# Antibody Fv replacements against a RelE/ParE family toxin

The target was a type II toxin-antitoxin system RelE/ParE family toxin from Bacteroidota.

Target sequence: MALNIEWTSEAEEQLDNIIKYLEANFTDKEIRDFFSKLETGIEIISRKPLQQKRSTRKTETHEYQVSPQTTLFYSFDNTTATILVLWSNRMNPDKLK

Starting Fv: VH: QVQLLESGAELARPGASVKLSCKASGYTFTSYTMQWVRQRPGQGLEWIGAILSDPSGTRYSQKFKGKATLTADTSSSTASMQLSSLASEDSAVYYCARMSFSKDYWGQGTSVTVSS VL: DIQMTQSPSSLSASLGGKVTITCKANQDINNFLAWYQHKPGKGPRLLIYYTSNLKSGISSRFSGSGSGRDYSFSISNLEPEDAATYYCLQRLIYPRTFGGGTKLEIK

The predicted pose of the binder on its target:
């Protein structure tokens, strides 16, 4: 049974920032590719939330690589997976140079 | 406690222009787009356009290109829409909205009435 | 631009019943589909985002589903306050586009 998906306010803002960046700099194709990969990641998380154990188990924080540039961090319980952070290298100028 | 406060009702003659404003508070104005939607009497919601904090980020529905002009004043946290060459079909309630992934914030609506 | 076709344009239903409304996009919108309730004299109210996610504070009587181009919205256990006009909105790309709306009357 798939878990319910919830988003923290921080993760929502980070997604909004990624969307703004994509809309300003890329075509519809790249935007669709990003959301397709995000959809895939959310589906995997909702059905198989255990992708890898982390050494700090009491935090129960897991990660999923959405794309080479974007990593999704989440936690979960028996009913709900919570998207905690969406981190993107695309918005880090130091990585571009 | 995000709030969007729209300007007051407008009564205008055909061919005139009006400028509607939407003052934002409770968040960092330059971090989010402001979107504009209208509803004509007896009709559905129509998306008009959006303005990012960067002027290059302004987007319009094709129907409203040339009709609506979106601007933003970051010093006053105010988004504005100018409607030009008003006609009777521009009579509507106009909303500003900040649309996030899981949350929306909407102004109370501004009524524009165009009559001869 | 993405065109959203919403059906039906109006419907009537009885208290305690269930209704289903559909939206079809002319291209894939990758689940970036929201559902709104709109009542006269008030601003639109977000009910569901990302196809099936219930906005905080919204009753679980509202539900959404779909993928690709085809999306559905349902209200179960209809109550008098559910009388409103309902809209889908694609939120994938600009320009954003609303469906034509569905006016729901409760008998």
């Amino acid at each position: 049974m798939a878990l319910n998906i919830e988003w923290t306010s921080e993760a929502e803002e980070q997604l909004d920032n990624i969307i703004k960046y994509l809309e300003a700099n890329f075509t519809d194709k790249e935007i669709r590719d990003f959301f397709s990969k995000l959809e895939t990641g959310i589906e995997i998380i909702s059905r198989k939330p255990l992708q890898q154990k982390r050494s700090t188990r009491k935090t129960e924080t897991h990660e999923y690589q959405v794309s080479p540039q974007t990593t999704l961090f989440y936690s979960f319980d028996n009913t709900t997976a919570t998207i905690l952070v969406l981190w993107s290298n695309r918005m880090n100028p130091d990585k571009l140079k | 406690q995000v709030q969007l406060l729209e300007s007051g009702a407008e009564l205008a003659r055909p061919g005139a222009s009006v400028k509607l404003s939407c003052k934002a508070s409770g968040y960092t104005f330059t971090s989010y787009t402001m979107q504009w939607v209208r509803q004509r009497p007896g009709q559905g919601l129509e998306w008009i356009g959006a303005i990012l904090s960067d002027p290059s980020g302004t987007r319009y529905s094709q129907k409203f290109k040339g009709k609506a002009t979106l601007t933003a004043d970051t010093s006053s946290s105010t988004a504005s829409m100018q409607l030009s060459s008003l006609a009777s079909e521009d009579s509507a309630v106009y909303y500003c909205a900040r649309m996030s992934f899981s949350k929306d914030y909407w102004g109370q609506g501004t009524s524009v009435t165009v009559s001869s | 631009d993405i065109q959203m076709t919403q059906s039906p344009s109006s419907l009537s239903a009885s208290l305690g019943g269930k209704v289903t409304i559909t939206c079809k996009a002319n291209q894939d919108i990758n689940n970036f589909l929201a559902w709104y309730q709109h009542k006269p004299g008030k601003g639109p109210r977000l009910l569901i985002y990302y196809t099936s996610n219930l906005k905080s504070g919204i009753s679980s009587r509202f539900s959404g589903s779909g993928s690709g181009r085809d999306y559905s919205f349902s209200i179960s256990n209809l109550e008098p306050e559910d009388a409103a006009t309902y809209y889908c909105l694609q939120r994938l790309i600009y320009p954003r586009t609303f469906g034509g709306g569905t006016k729901l009357e409760i008998k």

All structures were computed, and every statement about binding comes from a prediction for the interface, not from a measurement.

## CDR-H1 and the light-chain loops

Trial 1 made the replacement H:p.Tyr32Pro (H: and L: mark the heavy and light chains, each numbered sequentially). Computed binding went up sharply, and this became the running best. The tyrosine had only grazed target Glu13, Asp16 and Lys20, and proline made no lasting contact. H:Arg98 came near the similarly charged target Lys20. These contacts did not explain the gain, though proline may have helped by restraining the loop.

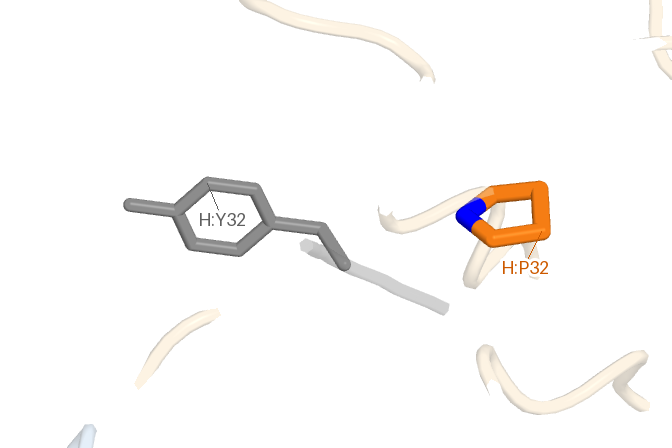
H:p.Tyr32Pro with the old binder laid onto the new pose, the old side chain gray and the new orange; target residues, blue in close-ups, are too distant to be drawn here. Throughout, dashed lines are the polar contacts of just the one model drawn; the text counts only contacts that most of the models share.

In trial 2, L:p.Gln27Asp had a negative predicted effect and was dropped. A hydrogen bond to target Arg32 became a salt bridge. Pairing charges does not guarantee a gain, and the shorter aspartate may have cost more to desolvate than it recovered.

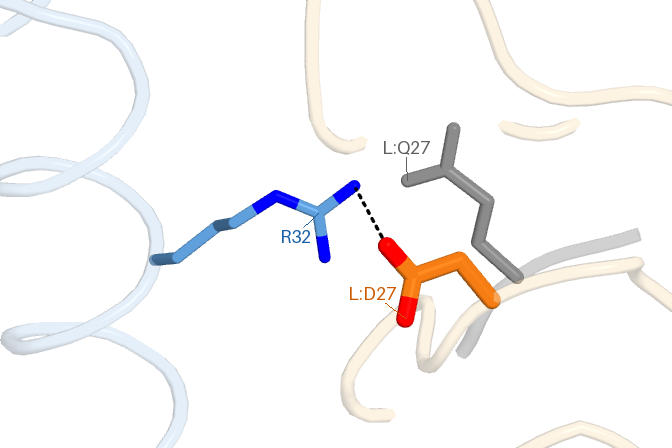
L:p.Gln27Asp beside target Arg32.

Trial 3 combined L:p.Asn31Leu and L:p.Leu92Tyr, and the variant was expected to be a much weaker binder. L:Asn31 had lightly touched target Glu39, while L:Leu92 had rested against target Arg32 and Phe35. The variant could not be placed reliably, and neither replacement could be blamed alone.

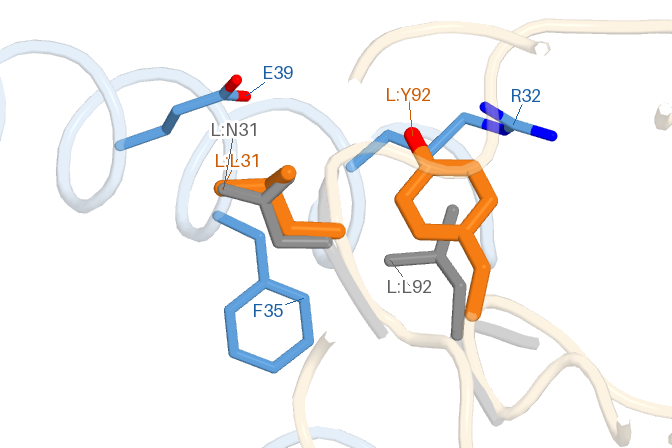
L:p.Asn31Leu and L:p.Leu92Tyr laid onto the earlier pose, with target Arg32, Phe35 and Glu39.

With L:p.Ile93His in trial 4, computed binding fell steeply. The CDR-L3 isoleucine had leaned on target Asp28, and its replacement left the binding geometry uncertain. A polar ring was perhaps a poor substitute for a compact, branched hydrocarbon.

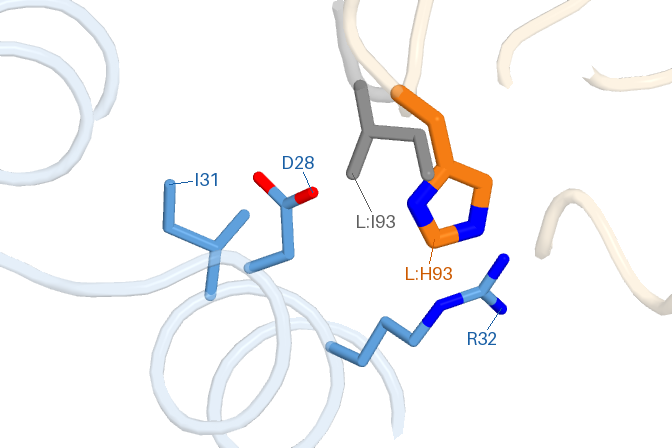
L:p.Ile93His laid onto the earlier pose, with target Asp28, Ile31 and Arg32.

## CDR-H3 and the light chain around it

Trial 5 tested H:p.Phe101Tyr, and the predicted effect was strongly negative. Phenylalanine had nestled against target Glu12, Leu15, Asp16 and Ile19, with a backbone hydrogen bond to Asp16. Tyrosine instead met target Trp7, Glu12 and Leu15 in a shifted pose. The hydrogen bonds from L:Asn30 to target Glu39 and from L:Tyr49 to target Glu12 disappeared, as did the contact of L:Phe32 with target Ile19. The site seemed unable to accommodate the added hydroxyl.

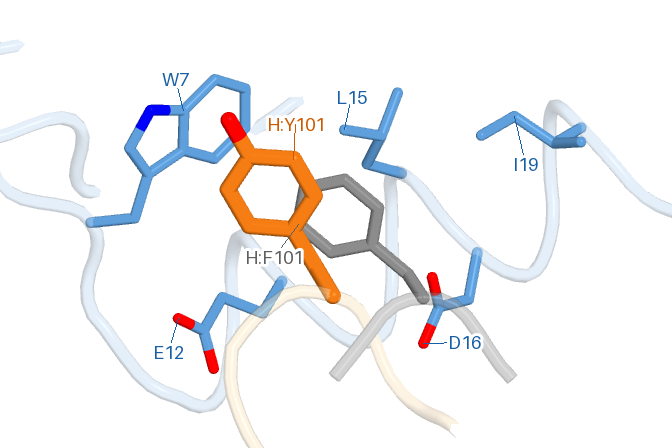
H:p.Phe101Tyr among target Trp7, Glu12, Leu15, Asp16 and Ile19.

The framework replacement L:p.Tyr49His, in trial 6, was expected to give a far weaker binder. Tyrosine had both lain against target Glu12 and hydrogen-bonded to it, whereas histidine scarcely reached it. The shorter side chain probably could not span the gap.

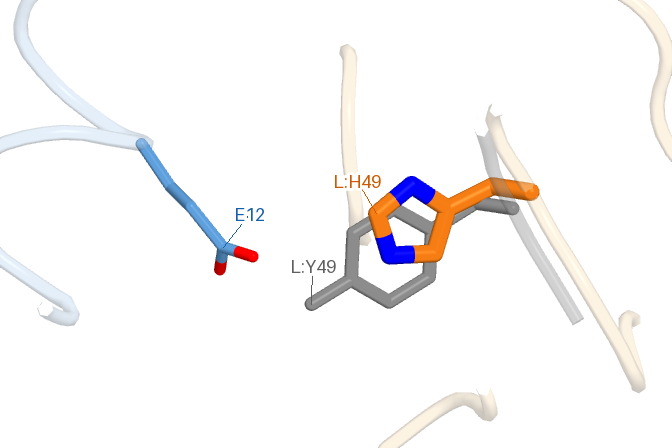
L:p.Tyr49His near target Glu12.

Trial 7 introduced L:p.Asn30Phe in CDR-L1. Computed binding went up, making this the running best. Asparagine had hydrogen-bonded to target Glu39, while the new ring spread across target Arg32, Phe35, Ser36 and Glu39. Covering this helix face apparently outweighed losing both that bond and the one from the L:Asp28 backbone to target Arg32.

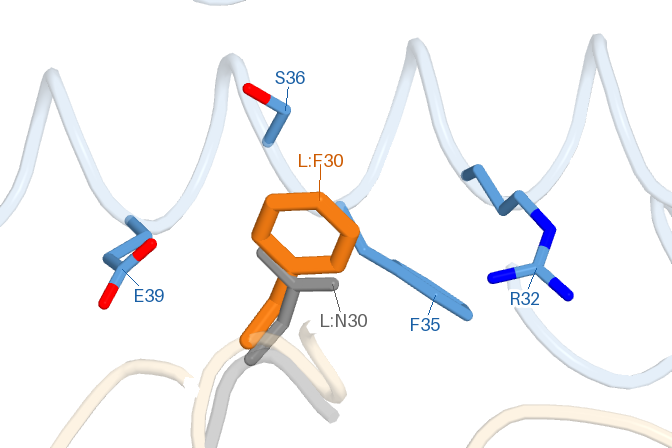
L:p.Asn30Phe against target Arg32, Phe35, Ser36 and Glu39.

For H:p.Phe101Leu with L:p.Tyr50Asn in trial 8, the predicted effect was large and negative. The pair removed the ring beside target Leu15 and Ile19 and the CDR-L2 ring against target Ile42, and no dependable binding arrangement emerged. Lost nonpolar surface was a plausible cause, but the two effects could not be separated.

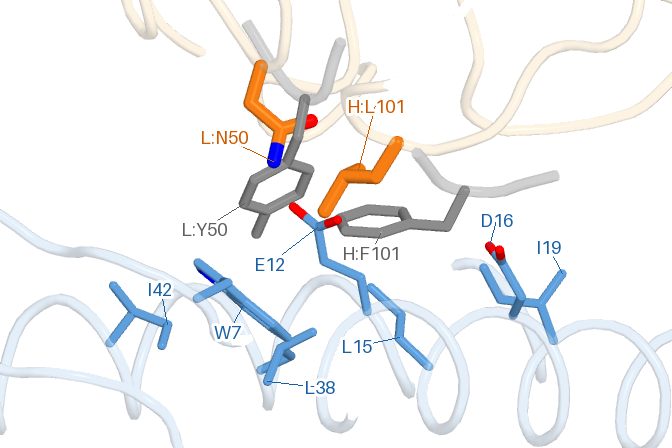
H:p.Phe101Leu and L:p.Tyr50Asn with target Trp7, Leu15, Ile19, Ile42 and neighboring residues.

## CDR-L1, CDR-L2 and CDR-H3

After L:p.Phe30Tyr in trial 9, computed binding was about unchanged, and the running best kept phenylalanine. Tyrosine still covered target Arg32, Phe35 and Ser36, though no longer Glu39. The ring seemed to be what mattered, and this site tolerated a hydroxyl.

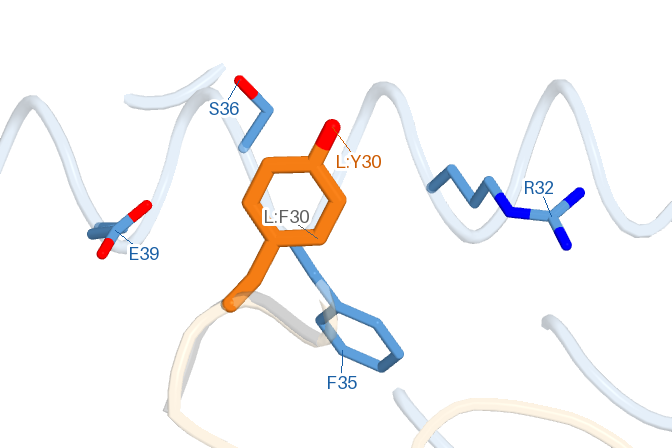
L:p.Phe30Tyr with target Arg32, Phe35, Ser36 and Glu39.

Trial 10, L:p.Tyr50Arg, sent computed binding far down. With the tyrosine that had met target Ile42 gone, the complex could not be modelled with confidence. A flexible, charged side chain presumably suited that hydrophobic spot poorly, despite acidic residues nearby.

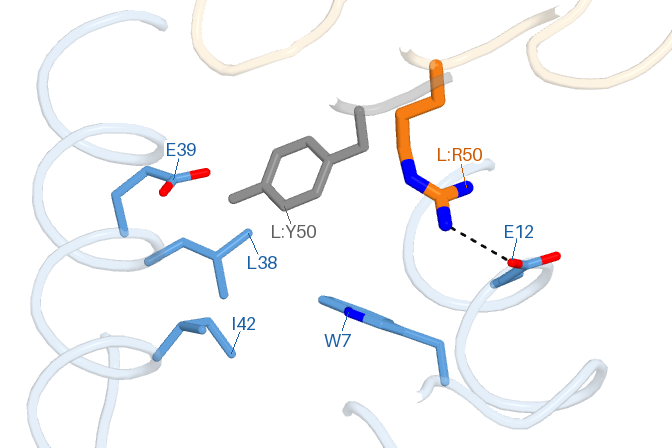
L:p.Tyr50Arg with target Trp7, Glu12, Leu38, Glu39 and Ile42.

H:p.Ser100Val followed in trial 11, with a strongly negative predicted effect. Serine had only brushed target Asp16, yet the valine variant had no reliable placement. So faint a contact did not explain the loss; the branched side chain may have disturbed the loop next to H:Phe101.

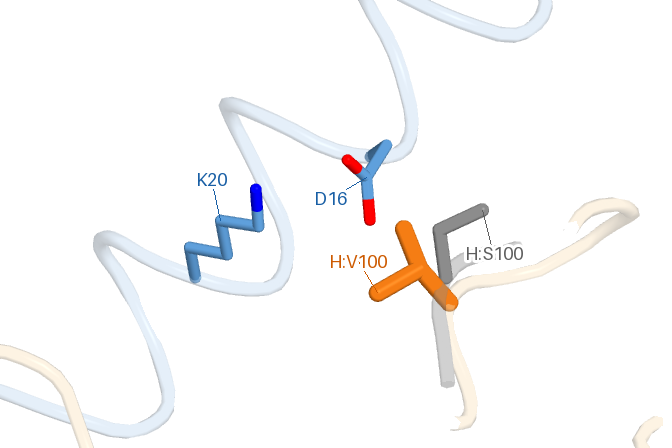
H:p.Ser100Val near target Asp16 and Lys20.

In trial 12, L:p.Phe30Ile was expected to make a much weaker binder. Isoleucine kept only target Phe35 from the patch the ring had covered. Hydrogen bonds formed from the L:Asp28 backbone to target Arg32 and from L:Tyr50 to target Glu39. However, packing was lost between H:Ser102 and target Glu12, L:Phe32 and target Ile19, and L:Tyr50 and target Ile42. Hydrophobicity without a broad, flat face appeared insufficient.

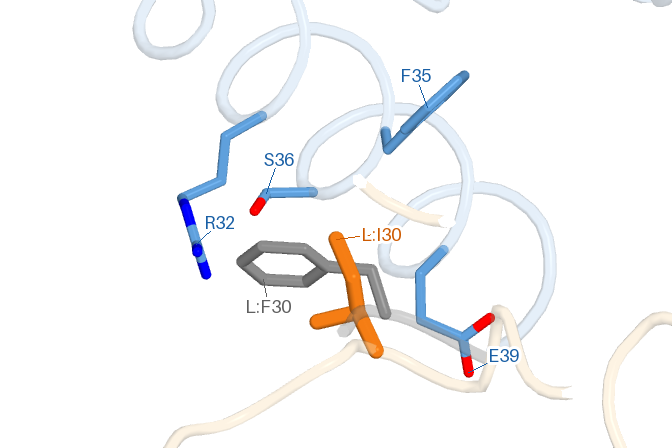
L:p.Phe30Ile with target Arg32, Phe35, Ser36 and Glu39.

Trial 13 paired H:p.Phe101Ile with L:p.Ile93Trp, and computed binding dropped heavily. In a shifted pose, H:Ile101 met target Trp7 and Glu12, leaving Leu15, Asp16 and Ile19, and its backbone bond moved to Glu12. L:Trp93 touched target Ile31 in place of Asp28. New contacts from L:Phe32 to target Leu15 and from L:Asn53 to the target Ile5 backbone evidently did not compensate. Either replacement could have driven the shift.

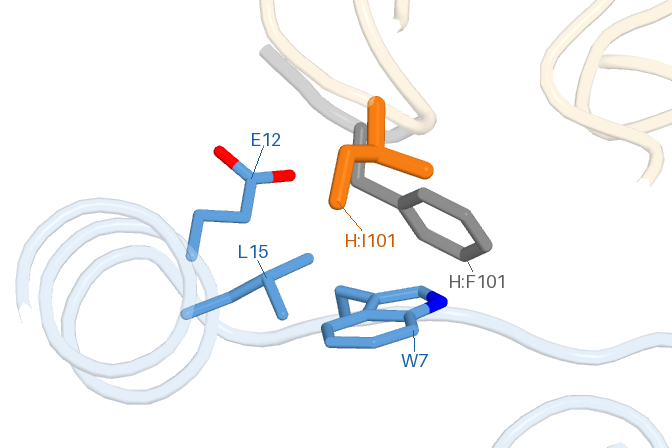
H:p.Phe101Ile with target Trp7, Glu12 and Leu15, the old binder laid onto the new pose.

The predicted effect of H:p.Ser102Phe with L:p.Phe30Met, in trial 14, was also strongly negative. H:Phe102 reached target Trp7, Glu12 and Leu15 but gave up serine's hydrogen bond to Glu12, while H:Phe101 stopped packing against target Glu12 and Asp16. L:Met30 retained target Arg32, Phe35 and Ser36. Crowding between adjacent CDR-H3 rings was one possible cause, though neither replacement was tested alone.

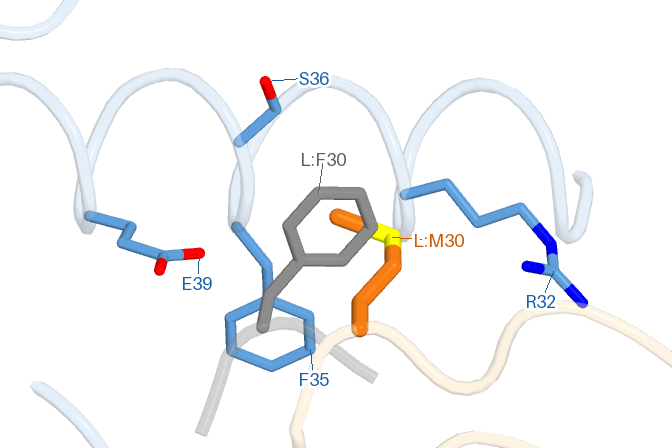
L:p.Phe30Met with target Arg32, Phe35, Ser36 and Glu39.

Trial 15 combined L:p.Asn31Lys and L:p.Phe32Val. The variant was expected to be a stronger binder and became the running best. L:Asn31 had by now been hydrogen-bonded to target Glu39, and lysine lay against that residue instead. L:Val32 kept the contact with target Phe35 but not Ile19. A positive charge near the glutamate or relief of crowding may have helped, but no salt bridge was seen and the credit could not be divided.

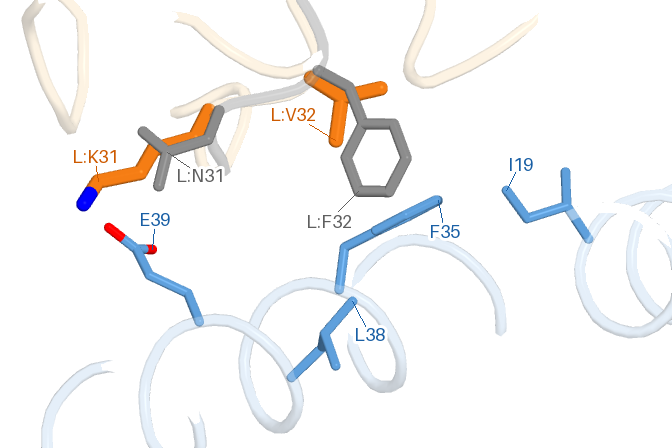
L:p.Asn31Lys and L:p.Phe32Val with target Ile19, Phe35, Leu38 and Glu39.

## The whole interface

The best design overall carried H:p.Tyr32Pro, L:p.Asn30Phe, L:p.Asn31Lys and L:p.Phe32Val. Its interface was modelled with confidence, and it was expected to be a far stronger binder than the starting Fv.

Final Fv: VH: QVQLLESGAELARPGASVKLSCKASGYTFTSPTMQWVRQRPGQGLEWIGAILSDPSGTRYSQKFKGKATLTADTSSSTASMQLSSLASEDSAVYYCARMSFSKDYWGQGTSVTVSS VL: DIQMTQSPSSLSASLGGKVTITCKANQDIFKVLAWYQHKPGKGPRLLIYYTSNLKSGISSRFSGSGSGRDYSFSISNLEPEDAATYYCLQRLIYPRTFGGGTKLEIK

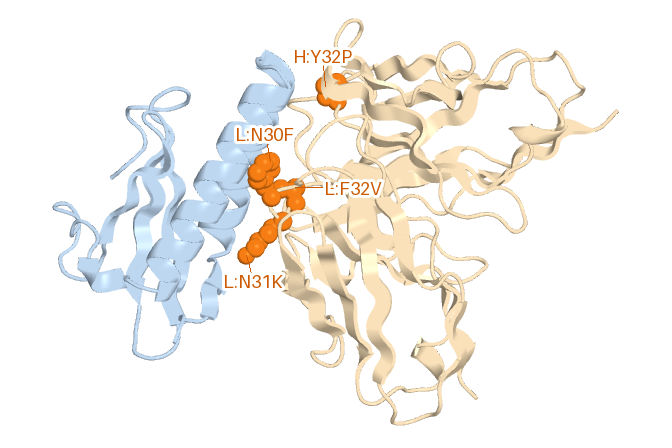
The final complex, with the target pale blue, the binder pale orange and the side chains that differ from the start as orange spheres.

The predictions favored aromatic rings on the target's helices: phenylalanine at H:101 against Leu15 and Ile19, phenylalanine or tyrosine at L:30 across Arg32, Phe35 and Ser36, and tyrosine at L:50 against Ile42. Target Glu12 was best served by the hydrogen-bonding L:Tyr49, alongside H:Ser102. Around target Arg32 and Asp28, neutral L:Gln27 and aliphatic L:Ile93 were preferred. Proline at H:32 and small serine at H:100 were favored despite little or no contact, as was the pair L:Lys31 and L:Val32 by target Glu39 and Phe35. H:Arg59, L:Tyr94 and the salt-bridging L:Arg96 met target Glu23 in both the starting and final designs, but were never varied.

The predictions argued against a hydroxyl on the H:101 ring, branching at H:100 or L:30, histidine at L:49 or L:93, and new charges at L:27 or L:50.